Engineer: The target is an HTH iclR-type domain-containing protein from Mesorhizobium: MPGNGRTVGMLNSPKERAKRCILIEMMLGIQEAIAKLEFDGEVSLVLMAVRLGHYQGKPLDITSLAGATSLPRTTVLRHIRLLEANDRIAIKRGSRRTVVTLNGKAETKFTKPFYQRVERIVREASRDLSILDTKTID

The starting nanobody, numbered sequentially along its chain, is: QVQLQESGGGLVQAGGSLRLSCAASGSIFRTRKMGWYRQAPGKQREFVAISFYGLTEYAGSVKGRFTISRDNAKNTVYLQMNSLEPEDTAVYYCNVSRYGVNYWGQGTQVTVSA

Computed backbone of the complex, before any changes:
Amino acid sequence: MPGNGRTVGMLNSPKERAKRCILIEMMLGIQEAIAKLEFDGEVSLVLMAVRLGHYQGKPLDITSLAGATSLPRTTVLRHIRLLEANDRIAIKRGSRRTVVTLNGKAETKFTKPFYQRVERIVREASRDLSILDTKTID
Amino acid sequence: QVQLQESGGGLVQAGGSLRLSCAASGSIFRTRKMGWYRQAPGKQREFVAISFYGLTEYAGSVKGRFTISRDNAKNTVYLQMNSLEPEDTAVYYCNVSRYGVNYWGQGTQVTVSA
């Protein structure tokens, strides 16, 4: 909000602008990495949520996957069916609830390179922010 | 495809100066992070200097002696090396980082004689 006791036309300090550039380039780089995966972004997001539950030993049900991805439950169901058809996940139906786990084809040639690239992007952004914290920018 | 070409290395006596250049081919130079690393024989490659987002940072061993700069119109980053010491002898590499992908030049030899 300009005009909060500051000079008109100055929304952000040079340091704040540099911080936003670092964060935006990190997010754009992650988006580019996601765009190179085999499924579209929403399907990839649902698969990531399934992976999280699987790796933590607490597989998620459909409602929890919808919460984790911020997608409507009906959208998550559609994506789960696609992932099951491609043998990436398995649906385990119990008497109380249905949970989703990884399946034998969940690990692909894209999986390890993707996480390695995202890790590098995040670590580079973290280093840039740390350097920025030590600088005075007029 | 990013291509980086270092130049300006050579033999210099201790106390002397050299200026290294790194030209980036193509349009990839729009990245905001460029830097210099070096590798002495038998040692791991080590950080020297980086220029990013209007900022610079240096390894402690070169601070005050080396200056990184860039010319965006020429797609070129420079390393001005003053007060050179024999311990600065190494192959110097240019680095560009874009979205978590690192690009390296082939390196240029700097040799500082006593």

Analyst: Every structure and binding effect we discuss is a computational prediction, not a measurement.

Engineer: The first step is Y99P, in the binder's CDR3. Y99 rests against target L28, G29 and E32 and has a backbone hydrogen bond to R117. Will the target be bound less tightly?

Analyst: Yes, less tightly, by prediction, so the starting design remains the incumbent. The variant cannot be placed reliably on the target. Proline removes the aromatic ring and constrains the backbone, and either could be responsible.

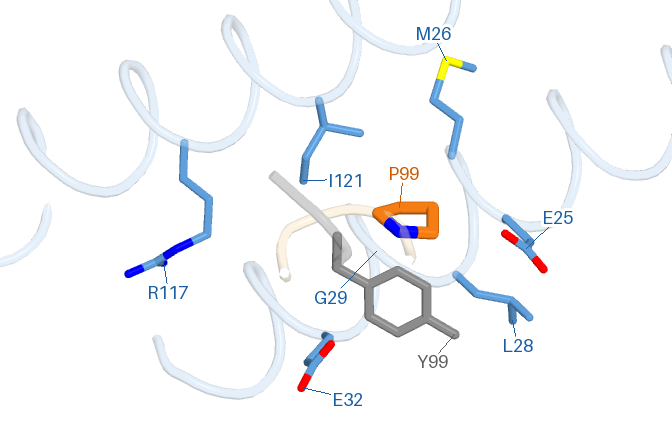
Y99P is shown near target L28, G29, E32 and R117, with the old side chain gray, the new one orange and target residues blue. The close-ups each come from a single predicted structure, whose polar contacts are dashed; the text counts only contacts that most of the models share.

Engineer: In CDR2, L55 lies against target L132 and I137. Does L55T weaken or strengthen the grip?

Analyst: It strengthens the predicted grip and is carried forward. T55 contacts target K135 instead, while binder K33 comes near the like-charged target R127. A smaller, polar side chain may suit the spot beside this target loop, though the contacts give no clear explanation.

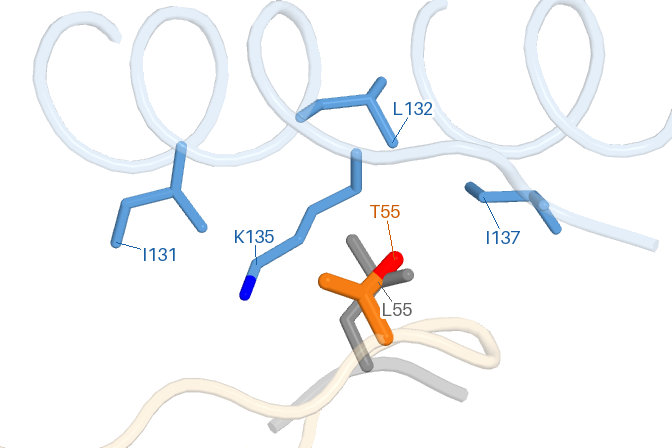
L55T is shown with target I131, L132, K135 and I137.

Engineer: Also in CDR2, F52 touches target I22, D128 and I131, while Y53 touches A18, C21 and I22 and hydrogen-bonds to E25. Assess whether F52K with Y53M damages binding.

Analyst: It does; predicted binding suffers greatly, and the incumbent stays. No dependable bound arrangement emerges. Removing both rings and putting a charge near hydrophobic helix residues may be the cause, but the replacements cannot be judged separately.

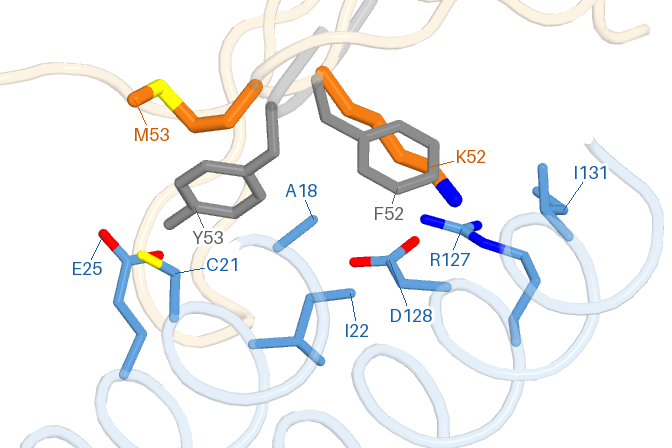
F52K and Y53M are laid onto the earlier design's pose, near target I22, E25, D128 and I131.

Engineer: Binder Y99 still meets target L28, G29 and E32, with its backbone bond to R117. Does Y99K bind more tightly than the incumbent?

Analyst: No, modelled binding is weaker, so tyrosine stays. Again the variant's placement is uncertain. Lysine might seem a natural partner for target E32, but a flexible, charged chain probably substitutes poorly for a ring lying against a helix.

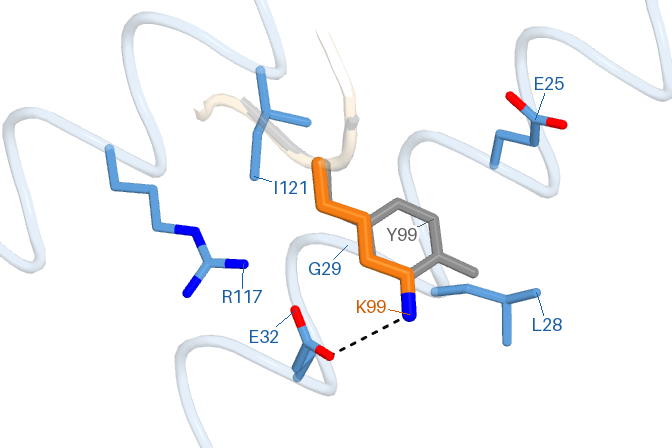
Y99K is shown with target E25, L28, E32 and R117.

Engineer: Next along CDR3, G100 has only a backbone hydrogen bond to target R120. Can G100Y out-bind the incumbent?

Analyst: Yes, it is predicted to, and it becomes the incumbent. Y100 fits against target E25, M26, I121, E124, A125 and D128, and hydrogen-bonds to D128. Binder K33 loses its salt bridge to target E124, S97 its hydrogen bond to that residue, and Y99 its contact with target G29. Filling the space between target helices with a ring apparently outweighs those losses.

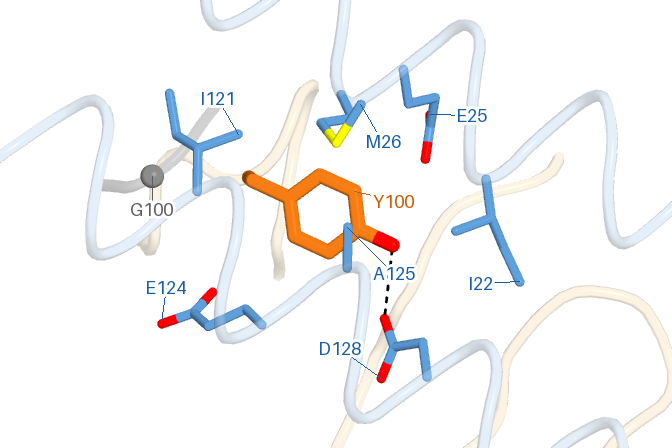
G100Y is shown with target E25, M26, I121, E124, A125 and D128.

Engineer: With Y100 seated there and bonded to target D128, binder Y99 touches target E25 and L28. Characterise the outcome of Y99L with Y100F.

Analyst: Severely impaired binding is predicted, and neither is kept. L99 retains those contacts, and F100 retains all but D128. Both make backbone hydrogen bonds to target R117, and F100 to R120 too, while binder F52 leaves target I22. The lost D128 bond is a suspect, but this pair cannot establish that.

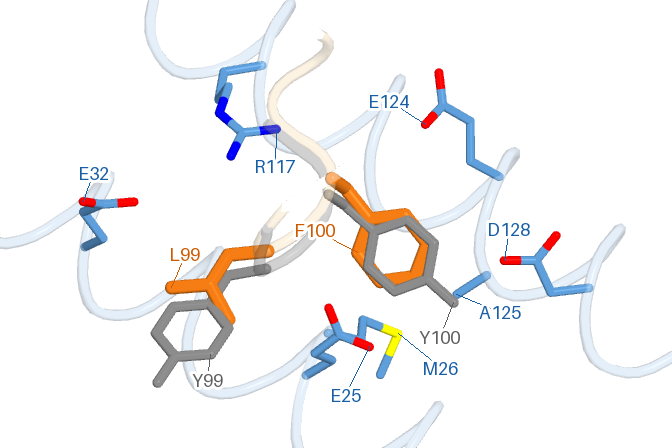
Y99L and Y100F are shown with target E25, M26, R117 and D128.

Engineer: Binder Y53 sits against target A18, C21, I22 and E25, hydrogen-bonding to the last. Will the target be bound less tightly after Y53H?

Analyst: Yes, less tightly in the prediction, so the incumbent stands. Histidine keeps the hydrogen bond and the other three neighbours but fits less closely against E25, and binder E57 loses contact with target I131. These small shifts don't clearly explain the result, though keeping the hydrogen bond is evidently not enough.

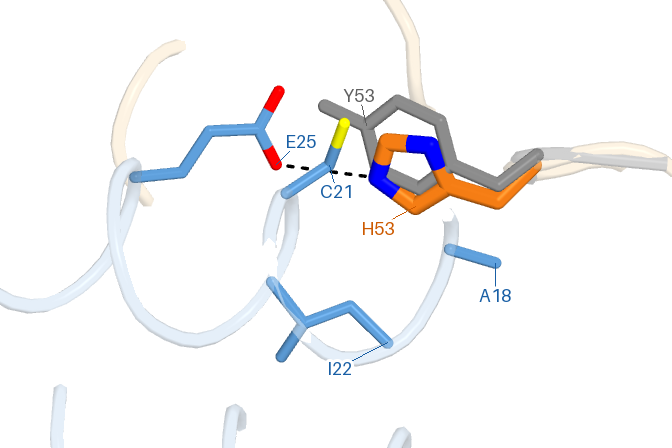
Y53H is shown with target A18, C21, I22 and E25.

Engineer: Now take Y100F alone. The binder's tyrosine lies between the target helices and hydrogen-bonds to D128. Does the replacement weaken or strengthen the grip?

Analyst: It greatly weakens the computed grip, and Y100 stays. Phenylalanine still touches target E25, M26, I121, E124 and A125, but loses D128 entirely. The residues differ only by a hydroxyl, so its bond to that carboxylate is probably central to the tyrosine's value. This loss could also account for the result with Y99L.

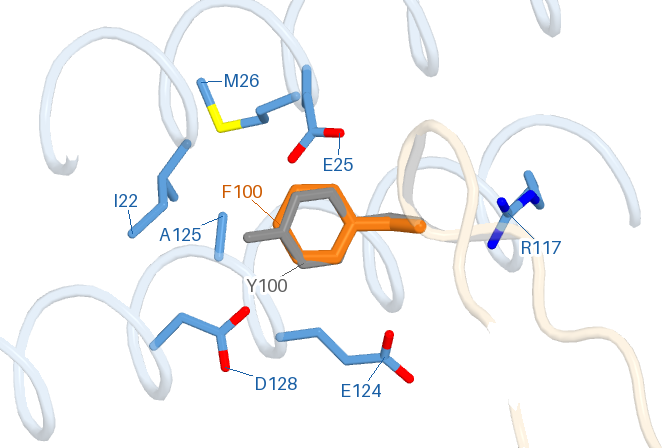
Y100F is shown with target E25, M26, E124, A125 and D128.

Engineer: T31 in CDR1 only grazes target E25, and N102 in CDR3 hardly reaches target R120 and E124. Assess whether T31I with N102H damages binding.

Analyst: It doesn't; predicted binding improves, and both are carried forward. I31 has no lasting contact, while H102 rests against target E124 and hydrogen-bonds to it. Binder K33 regains its E124 salt bridge, and Y99 gains a backbone bond to target E25. In CDR2, F52 loses target I22, T56 its backbone bond to K135, and E57 its contact with I131. Better engagement of E124 is a plausible reason, although neither replacement is isolated.

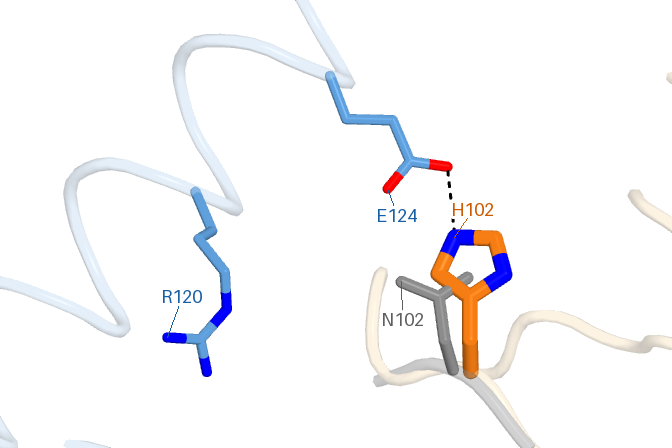
N102H is shown with target R120 and E124.

Engineer: G54 in CDR2 just brushes target I137, as S97 in CDR3 does target E124. Does G54P with S97G bind more tightly than the incumbent?

Analyst: No, expected binding is essentially unchanged, and the pair is not adopted. P54 meets target L132 and I137, G97 makes no stable contact, and binder R32 reaches target C21. However, binder Y53 loses target C21, I22 and its E25 hydrogen bond. The gains and losses may cancel.

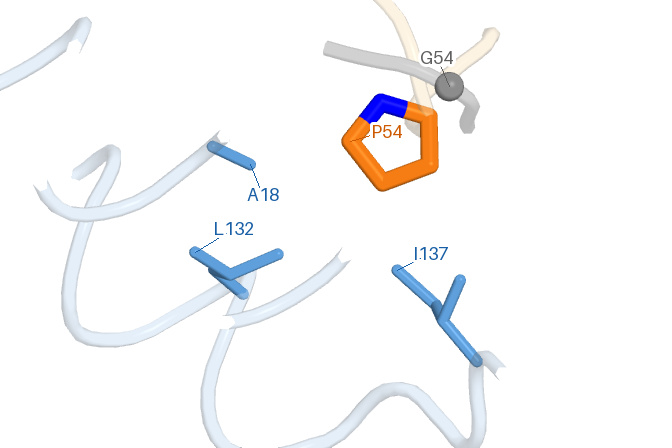
G54P is shown with target A18, L132 and I137.

Engineer: Binder F52 contacts target D128 and I131. Binder Y99 contacts target L28 and E32, with a backbone bond to E25. Can F52I with Y99S out-bind the incumbent?

Analyst: No, it is predicted to fall far short, and both are dropped. I52 keeps only D128, and S99 merely skims target E25, L28 and G29. Binder R98 loses its salt bridge to target E32, although K33 and E57 gain contact with target D128 and I131, respectively. Lost aromatic surface probably matters, but each position's share is unknown.

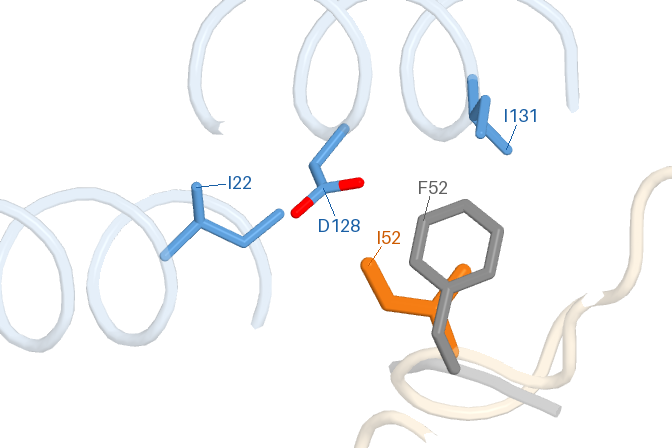
F52I is shown with target I22, D128 and I131.

Engineer: V101 in CDR3 has only a glancing contact with target R117. Characterise the outcome of V101E.

Analyst: Essentially unchanged binding is predicted, so the incumbent remains. E101 forms a salt bridge with R117 but also approaches the negative target E32. Binder K33, Y53 and T56 gain contacts, while Y99 loses its backbone bond to target E25. Repulsion and the lost bond may offset the new attraction.

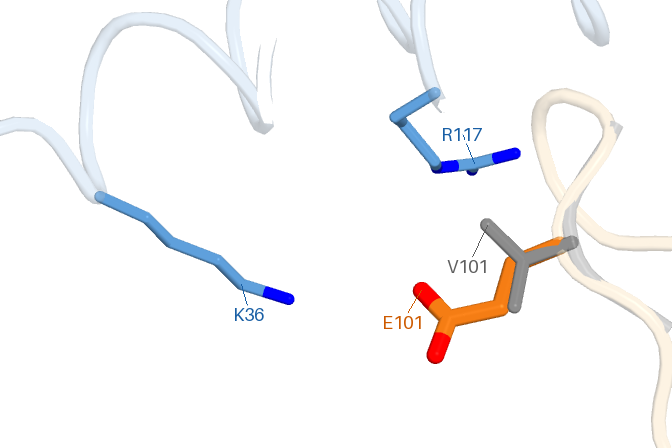
V101E is shown with target K36 and R117.

Engineer: Binder Y53 touches target A18, C21 and I22 and hydrogen-bonds to E25. Will the target be bound less tightly after Y53L?

Analyst: No, about equally tightly as modelled, and the incumbent keeps Y53. Leucine turns to target L132, and binder R32 forms a salt bridge with target E25. Binder F52 loses target I131, and Y99 its backbone bond to E25. The new partners may compensate in a way not seen with histidine, though that step started from a different incumbent.

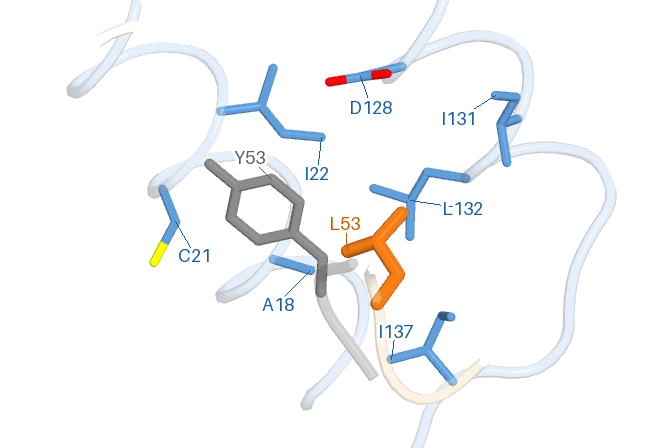
Y53L is shown with target A18, C21, I22, I131 and L132.

Engineer: Binder E57 has a salt bridge to target K135, and H102 both leans on and hydrogen-bonds to target E124. Does E57N with H102Q weaken or strengthen the grip?

Analyst: It weakens the predicted grip, so neither is kept. N57 scarcely reaches K135. Q102 preserves the hydrogen bond without the close fit, and binder K33 loses its salt bridge to E124. A looser hold on either target residue could be responsible.

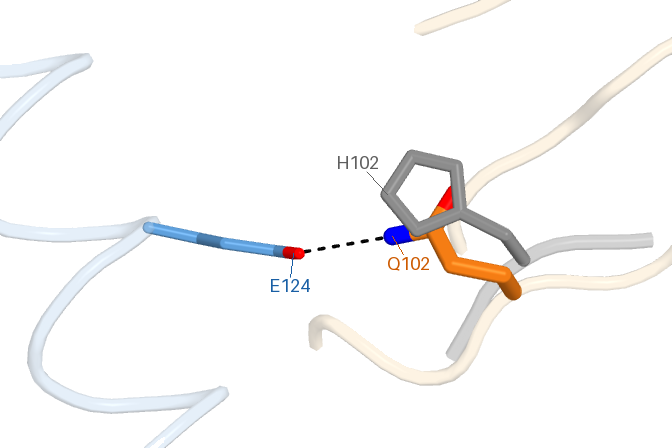
H102Q is shown with target E124.

Engineer: Binder Y99 lies against target L28 and E32 and has its backbone bond to E25. Assess whether Y99I damages binding.

Analyst: It does; computed binding suffers, and the incumbent holds. Isoleucine keeps the backbone bond and touches target E25, L28, G29 and E32, while binder T56 regains its backbone bond to target K135. Those contacts don't explain the decline. Perhaps a flat ring suits this helix surface better than a branched chain.

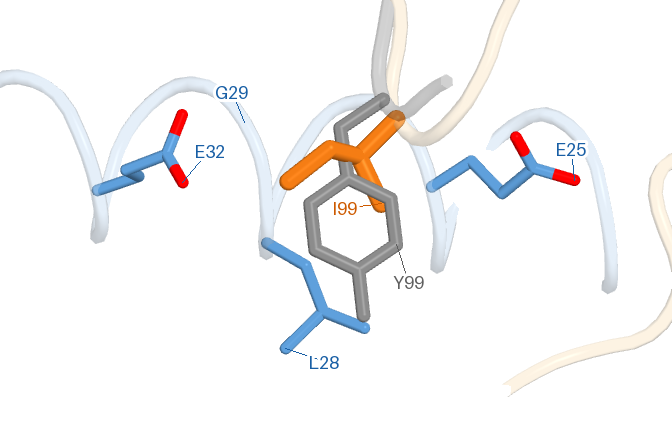
Y99I is shown with target E25, L28, G29 and E32.

Engineer: E57T replaces the CDR2 glutamate that pairs with target K135. Does this variant bind more tightly than the incumbent?

Analyst: No, predicted binding is essentially unchanged, and E57 stays. Threonine makes only faint contact with K135, so the salt bridge appears dispensable. That casts suspicion on H102Q in the earlier pair, although threonine and asparagine need not behave alike.

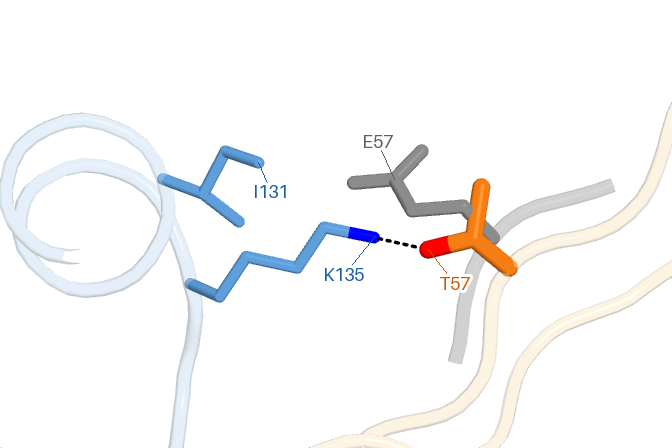
E57T is shown with target I131 and K135.

Engineer: Binder Y99 meets target L28 and E32 and bonds through the backbone to E25, while V101 grazes target R117. Can Y99F with V101E out-bind the incumbent?

Analyst: Yes, by prediction it can, and both are adopted. F99 keeps those interactions and also presses against E25. E101 rests against R117, this time without a salt bridge. V101E alone is neutral, which points to Y99F or to the combination. Position 99 seems to need the ring but not the hydroxyl.

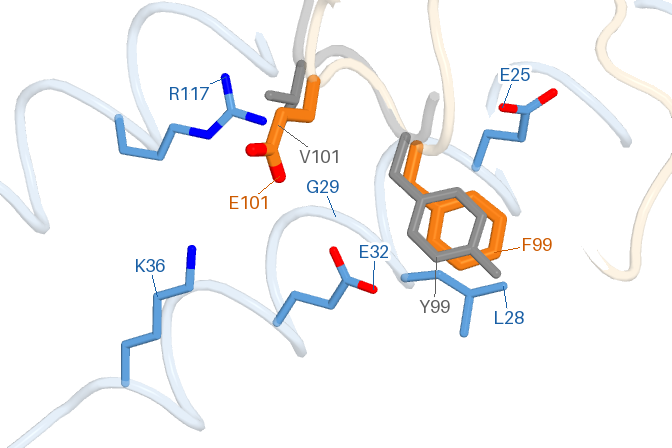
Y99F and V101E are shown with target E25, L28, E32, K36 and R117.

Engineer: Which design is best overall?

Analyst: The one carrying T31I, L55T, Y99F, G100Y, V101E and N102H. Its interface is modelled with confidence, and it is predicted to bind far better than the start: QVQLQESGGGLVQAGGSLRLSCAASGSIFRIRKMGWYRQAPGKQREFVAISFYGTTEYAGSVKGRFTISRDNAKNTVYLQMNSLEPEDTAVYYCNVSRFYEHYWGQGTQVTVSA

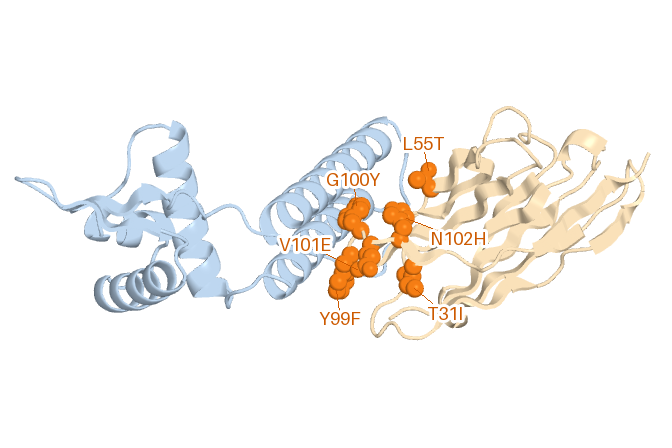
The whole final complex is shown with the target pale blue, the binder pale orange and side chains that differ from the start as orange spheres.

Engineer: What does this target want from a binder?

Analyst: The predictions favor neighbouring aromatic residues in CDR3 with different jobs. Tyrosine at 100 fills the space between target helices and hydrogen-bonds to D128, while phenylalanine at 99 lies along target E25, L28 and E32. Around them, basic and polar side chains meet the target's acids: binder K33 pairs with E124 and D128, R98 with E32, and H102 bonds to E124.

In CDR2, F52 covers target D128 and I131, and Y53 covers target A18, C21 and I22 while bonding to E25. Leucine is tolerated at 53, threonine is preferred to leucine at 55, and the charge at 57 appears optional.

The predictions argue against removing the hydroxyl at 100, against proline, lysine or isoleucine at 99, and against histidine at 53. Both pairs that replace F52 fare very poorly, so keeping that ring is prudent, though its own contribution is never isolated.